Scientist: What surface does this 93-residue minibinder cover on its target, the molybdopterin synthase catalytic subunit from Aphidomorpha?

The target sequence: MIDLKIENSELDVCSAIKAVNTPQCGAISIFIGITRENFNGNKIKTLFYEAYESMALNEMESITILVRQKWPEVVNIAIHHRIGEVKVGEPGVVIAASSPHRKHAQEAVSFILDRLKTTVPIFKKELFEDGSGEWKANVECSWKNNNKLNC

The starting binder: MSKEEFLRRSEEALLAIYRGEKGVKFSSEKVNVWAFPLERNGKRYAVLLIKSKDGELELNGEIEITDDPEEYRKGVEIILKILRENFDEIMPQ

Colleague: Its sheet lies across the target's Tyr52, Met55, Pro121 and Phe123, while its last strand and second helix meet the tail around Trp143. Every structure and effect here is computed, not measured.

Scientist: Imagine a version with Ile78Glu/Ile82Phe, in the binder's second helix. The isoleucines touch the target's Val139 and Cys141, respectively. How would affinity compare?

Colleague: It is predicted to be higher, and this becomes the template. Glu78 has no steady partner, Phe82 grazes the target's Trp143, and binder residues 58 and 60 lose hydrogen bonds to the tail. These contacts don't explain the gain.

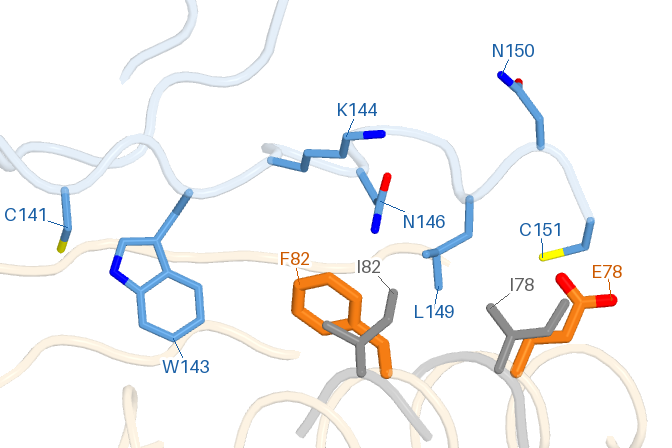
Ile78Glu/Ile82Phe near the target's Cys141 and Trp143, with old side chains gray, new ones orange and target residues blue. Each close-up shows one of several predicted models, with close polar atoms joined by dashes; the discussion ignores those that don't recur across predictions.

Scientist: Does Glu56Lys/Glu89Met raise, lower or preserve binding? The binder's loop residue Glu56 has no steady contact, while helical Glu89 rests on the target's Trp143.

Colleague: It preserves predicted binding, so the template stays. Lys56 brushes the target's tail and Met89 has no lasting partner, suggesting that neither position contributes much.

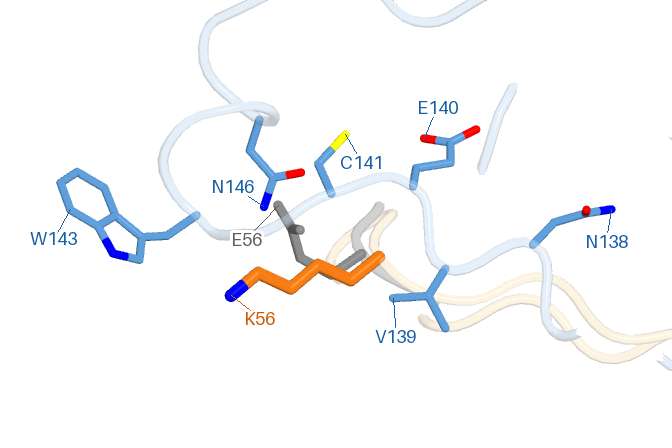
Glu56Lys beside the target's Val139, Glu140, Cys141 and Trp143.

Scientist: Lys51, in the binder's third strand, touches the target's Thr118 and hydrogen-bonds to the backbone of Lys117, Val120 and Ile122. Glu56 is free. Is the effect of Lys51Trp/Glu56Ile positive, negative or null?

Colleague: Strongly negative in the prediction, so we drop it. No reliable binding arrangement emerges, leaving no contacts to read. Plausibly, tryptophan cannot replace an ammonium group nestled among backbone carbonyls, though the substitutions aren't separated.

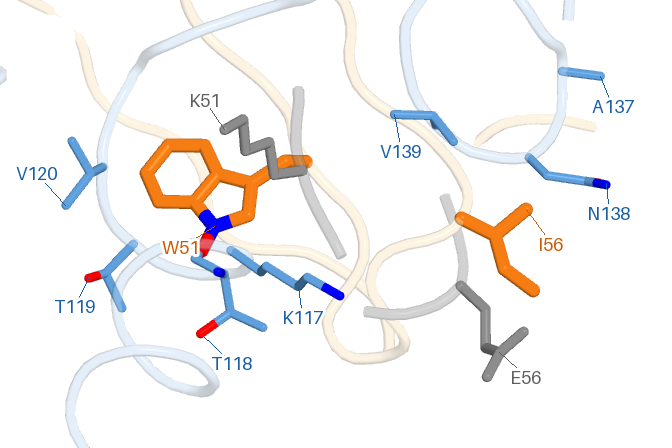
Lys51Trp/Glu56Ile with the target's Lys117 to Val120 and Ala137 to Val139.

Scientist: Up, down or flat after Leu49Phe/Asn60Tyr? In the binder's sheet, Leu49 contacts the target's Pro121 and Phe123, and Asn60 also meets Phe123.

Colleague: Predicted binding goes down, and the template stands. Phe49 adds the target's Ile122 and Tyr60 keeps Phe123, but the binder's Val47 loses Phe123. The added rings may crowd this patch.

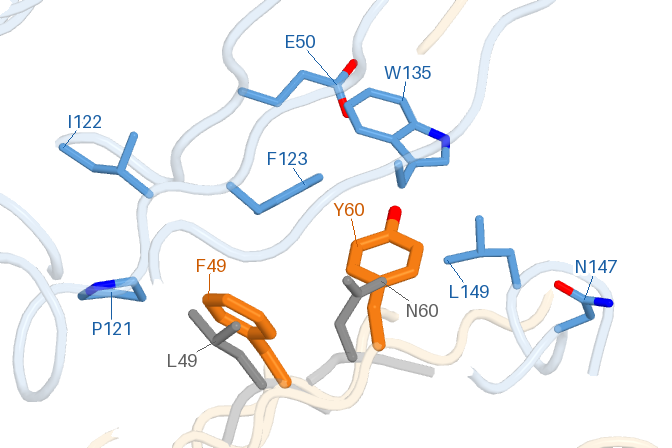
Leu49Phe/Asn60Tyr around the target's Pro121, Ile122 and Phe123.

Scientist: How would affinity compare with Trp34Phe/Gly75Glu? Trp34, in the binder's second strand, covers the target's Met55, Thr119, Val120 and Pro121. Helical Gly75 has no steady contact.

Colleague: Expected affinity is higher, making this the template. Phe34 keeps those contacts except Val120, and Glu75 finds no stable partner. The smaller ring may fit better, or replacing glycine may steady the helix.

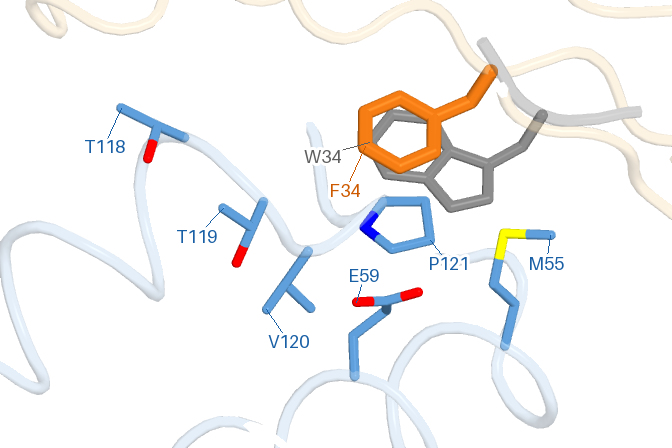
Trp34Phe against the target's Met55, Thr119 and Pro121.

Scientist: What does Glu56Val/Glu89Gln do to binding? The binder's Glu56 is still free, and Glu89 now just grazes the target's Leu149.

Colleague: It is predicted to preserve it, so nothing carries forward. Val56 stays free, while Gln89 and the binder's Leu59 settle against Leu149. Extra contact there apparently isn't enough.

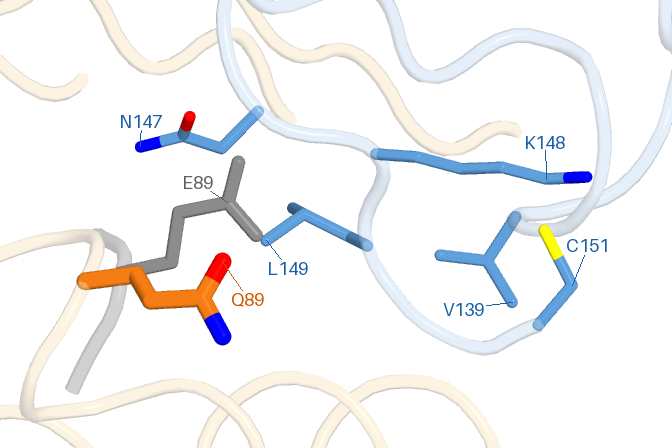
Glu89Gln near the target's Lys148 and Leu149.

Scientist: Asn60Pro/Gly61Leu changes the binder's fourth strand, where Asn60 touches the target's Phe123 and Gly61 has no steady partner. Positive, negative or null?

Colleague: The computed effect is positive, and we adopt the pair. The pose shifts: Pro60 keeps Phe123, Leu61 reaches the target's Trp143, and the binder's Glu75 forms a salt bridge with Lys144. Nonpolar side chains probably suit these aromatic partners, though neither substitution can take sole credit.

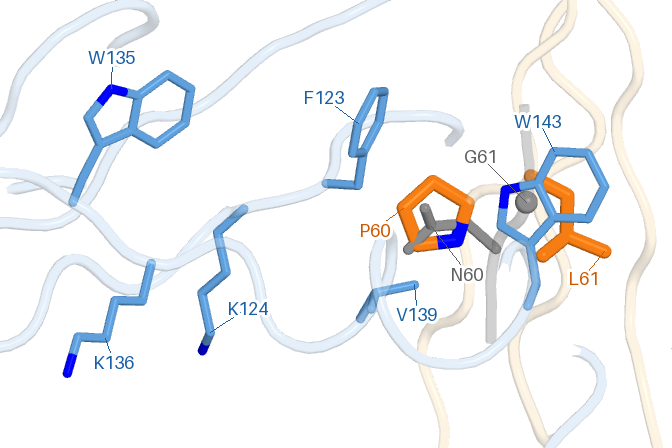
Asn60Pro/Gly61Leu with the target's Phe123 and Trp143.

Scientist: Up, down or flat with Leu49Val/Glu75Trp? The binder's Leu49 sits on the target's Pro121 and Phe123, and Glu75 has that bridge to Lys144.

Colleague: Down, by prediction, so we keep the template. Val49 holds Phe123 but loses Pro121, and Trp75 makes no steady contact. Shorter reach and the missing charge pair could both matter.

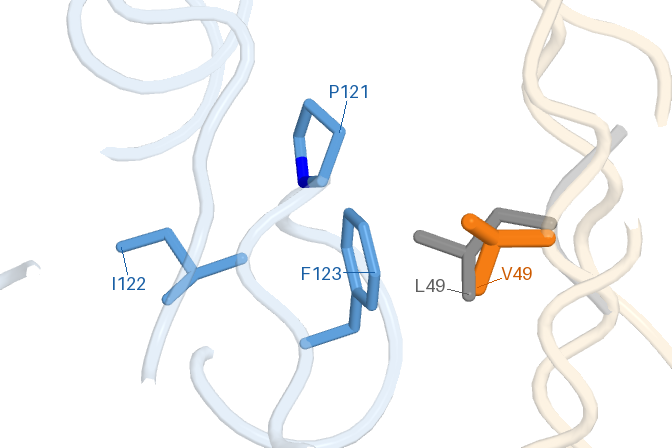
Leu49Val beside the target's Pro121, Ile122 and Phe123.

Scientist: Imagine Glu58Phe/Leu59Phe, in the binder's fourth strand. Glu58 touches the target's Phe123 and hydrogen-bonds to the Lys124 backbone, while Leu59 meets Leu149. How does affinity compare?

Colleague: Modelled affinity is much lower, and the pair is discarded. Phe58 lies against Phe123 and Lys124, and Phe59 against Cys141 and Leu149. Phenylalanine's side chain cannot make the hydrogen bond, which may contribute, as may the bulk.

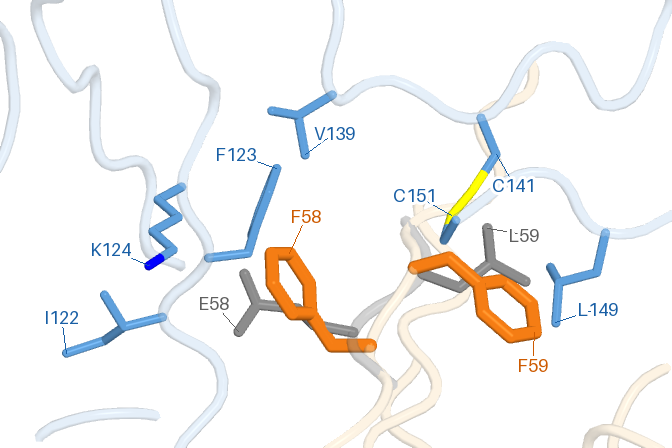
Glu58Phe/Leu59Phe near the target's Phe123, Lys124, Cys141 and Leu149.

Scientist: Does Leu57Met/Glu58Asp raise, lower or preserve binding? On that same strand, Leu57 contacts the target's Leu149, and Glu58 holds Phe123 and the Lys124 backbone.

Colleague: Predicted binding is preserved, and the template remains. Met57 only skims Leu149, and Asp58 skims Ile122 and Phe123. The Lys124 hydrogen bond disappears here too, so its loss alone is unlikely to explain the previous step. Staying small or acidic may matter more.

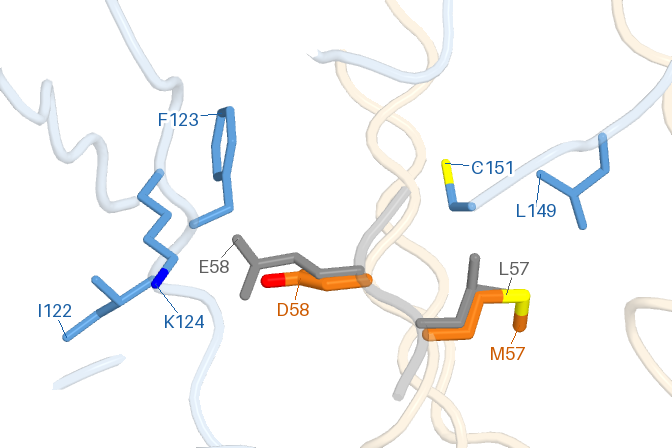
Leu57Met/Glu58Asp with the target's Ile122, Phe123 and Leu149.

Scientist: What is the sign of the effect for Leu49Trp/Phe82Leu? The binder's Leu49 covers the target's Pro121 and Phe123, and Phe82 now spans Trp143 and Leu149.

Colleague: Negative, with a large predicted loss, so it isn't kept. The pose moves, Trp49 adds Ile122, and Leu82 retains only Leu149. The binder's Lys51 loses its hydrogen bond to Ile122. Tryptophan may be too bulky there, and leucine may cover the tail poorly.

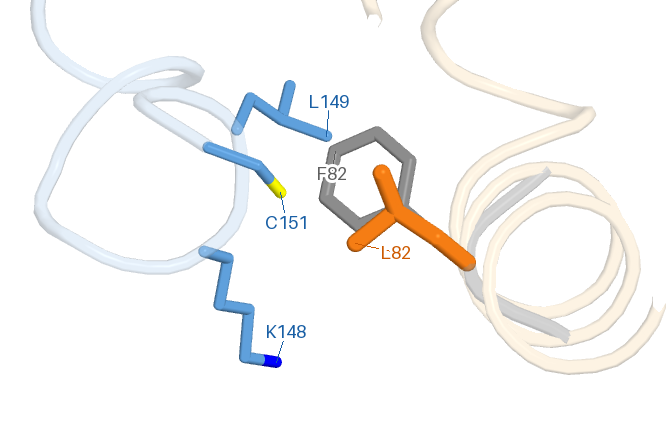
Phe82Leu near the target's Lys148 and Leu149, with the old binder laid onto the new pose.

Scientist: Up, down or flat for Leu38Lys/Pro60Arg? In the binder's sheet, Leu38 touches the target's Glu50 and Phe123, and Pro60 touches Phe123.

Colleague: Down in the prediction, leaving the template unchanged. Both new residues form salt bridges with Glu50, and Arg60 also reaches Trp135 and the Glu140 backbone. But the pose shifts, position 38 loses Phe123, and the binder's Phe36 leaves Pro121 and Phe123. The charge pairs seem not to repay that lost nonpolar cover.

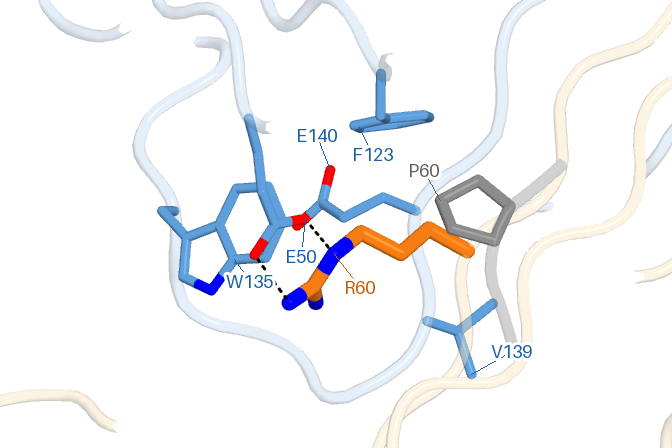
Pro60Arg with the target's Glu50, Phe123, Trp135 and Glu140.

Scientist: Pro60Asn/Phe82Ile restores starting residues. The binder's Pro60 meets the target's Phe123, and Phe82 meets Trp143 and Leu149. How would affinity compare?

Colleague: It is expected to be far lower, so the template holds. In a shifted pose, Asn60 still touches Phe123, but the binder's Leu38 loses it and Ile82 merely brushes Val139. The template probably depends on the proline, the phenylalanine or both.

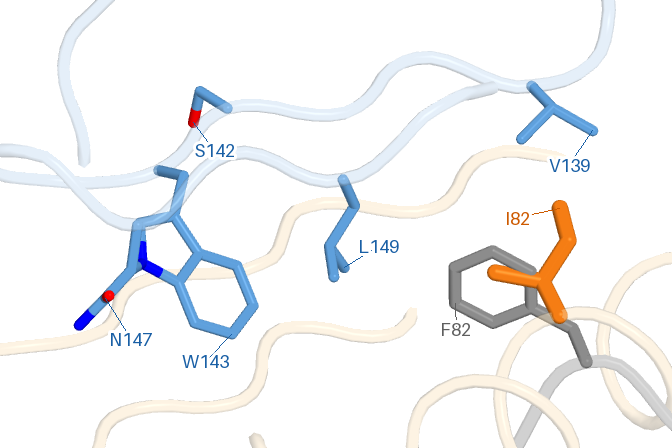
Phe82Ile near the target's Val139, Trp143 and Leu149.

Scientist: What does Leu49Gly/Leu59Ile do to binding? The binder's Leu49 rests on the target's Pro121 and Phe123, and Leu59 on Leu149.

Colleague: It lowers predicted binding and is set aside. Ile59 keeps Leu149, but Gly49 hardly reaches Phe123, and the binder's Leu38 loses that ring. Removing the side chain at 49 likely leaves a gap.

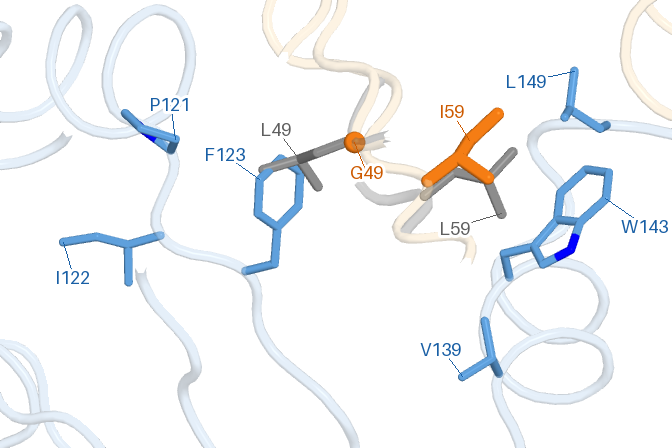
Leu49Gly/Leu59Ile with the target's Pro121, Phe123 and Leu149.

Scientist: Positive, negative or null for Gly23Ser/Phe82Met? Gly23, in a binder loop, grazes the target's Tyr52 and Met55, while Phe82 lies against Trp143 and Leu149.

Colleague: The computed effect is negative, so we retain the template. Ser23 contacts Tyr52 and Met55 more fully, but Met82 only brushes Trp143 and Asn147, and the binder's Glu75 loses its bridge to Lys144. A flexible side chain may support the tail less well than a ring.

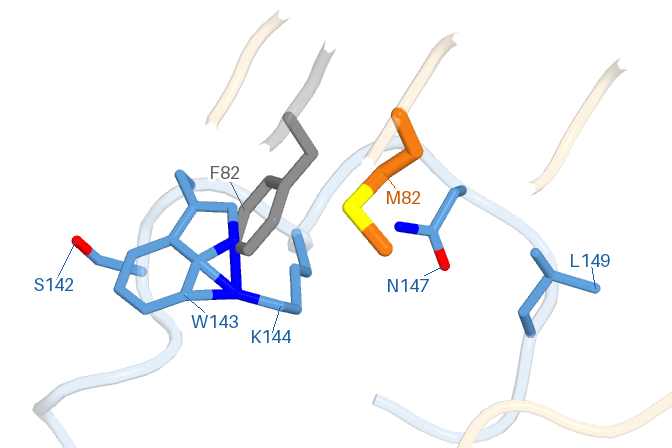
Phe82Met near the target's Trp143, Lys144, Asn147 and Leu149.

Scientist: Which design comes out best overall?

Colleague: The template carrying Trp34Phe/Asn60Pro/Gly61Leu/Gly75Glu/Ile78Glu/Ile82Phe. It is predicted to bind far better than the start, with a confidently modelled interface.

Its sequence: MSKEEFLRRSEEALLAIYRGEKGVKFSSEKVNVFAFPLERNGKRYAVLLIKSKDGELELPLEIEITDDPEEYRKEVEEILKFLRENFDEIMPQ

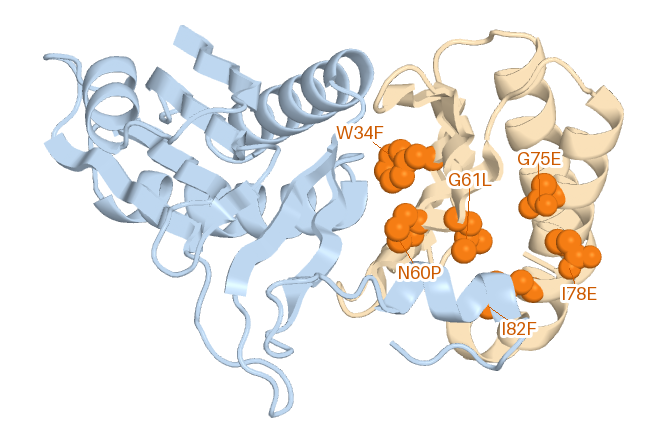
The final complex, with the target pale blue, the binder pale orange and side chains that differ from the start as orange spheres.

Scientist: So what does this target want from a binder?

Colleague: The predictions favor nonpolar cover over the target's Tyr52, Met55, Pro121 and Phe123, supplied by the binder's Phe34, Phe36, Leu38, Leu49 and Pro60. Leucine seems the best size at 49, since variants with larger or smaller residues all fare worse. Beside that patch, they favor Lys51 donating hydrogen bonds to the target's backbone.

At the tail, they favor the binder's Leu61 and aromatic Phe82 against Trp143, Phe82 also against Leu149, and acidic Glu75 opposite Lys144. Binder positions 56 and 89 look tolerant.

Because substitutions come in pairs, these preferences are inferences. They argue against crowding binder positions 49, 51, 58 and 59 with aromatic rings, giving up the ring at 82, or trading cover of the target's Phe123 for salt bridges.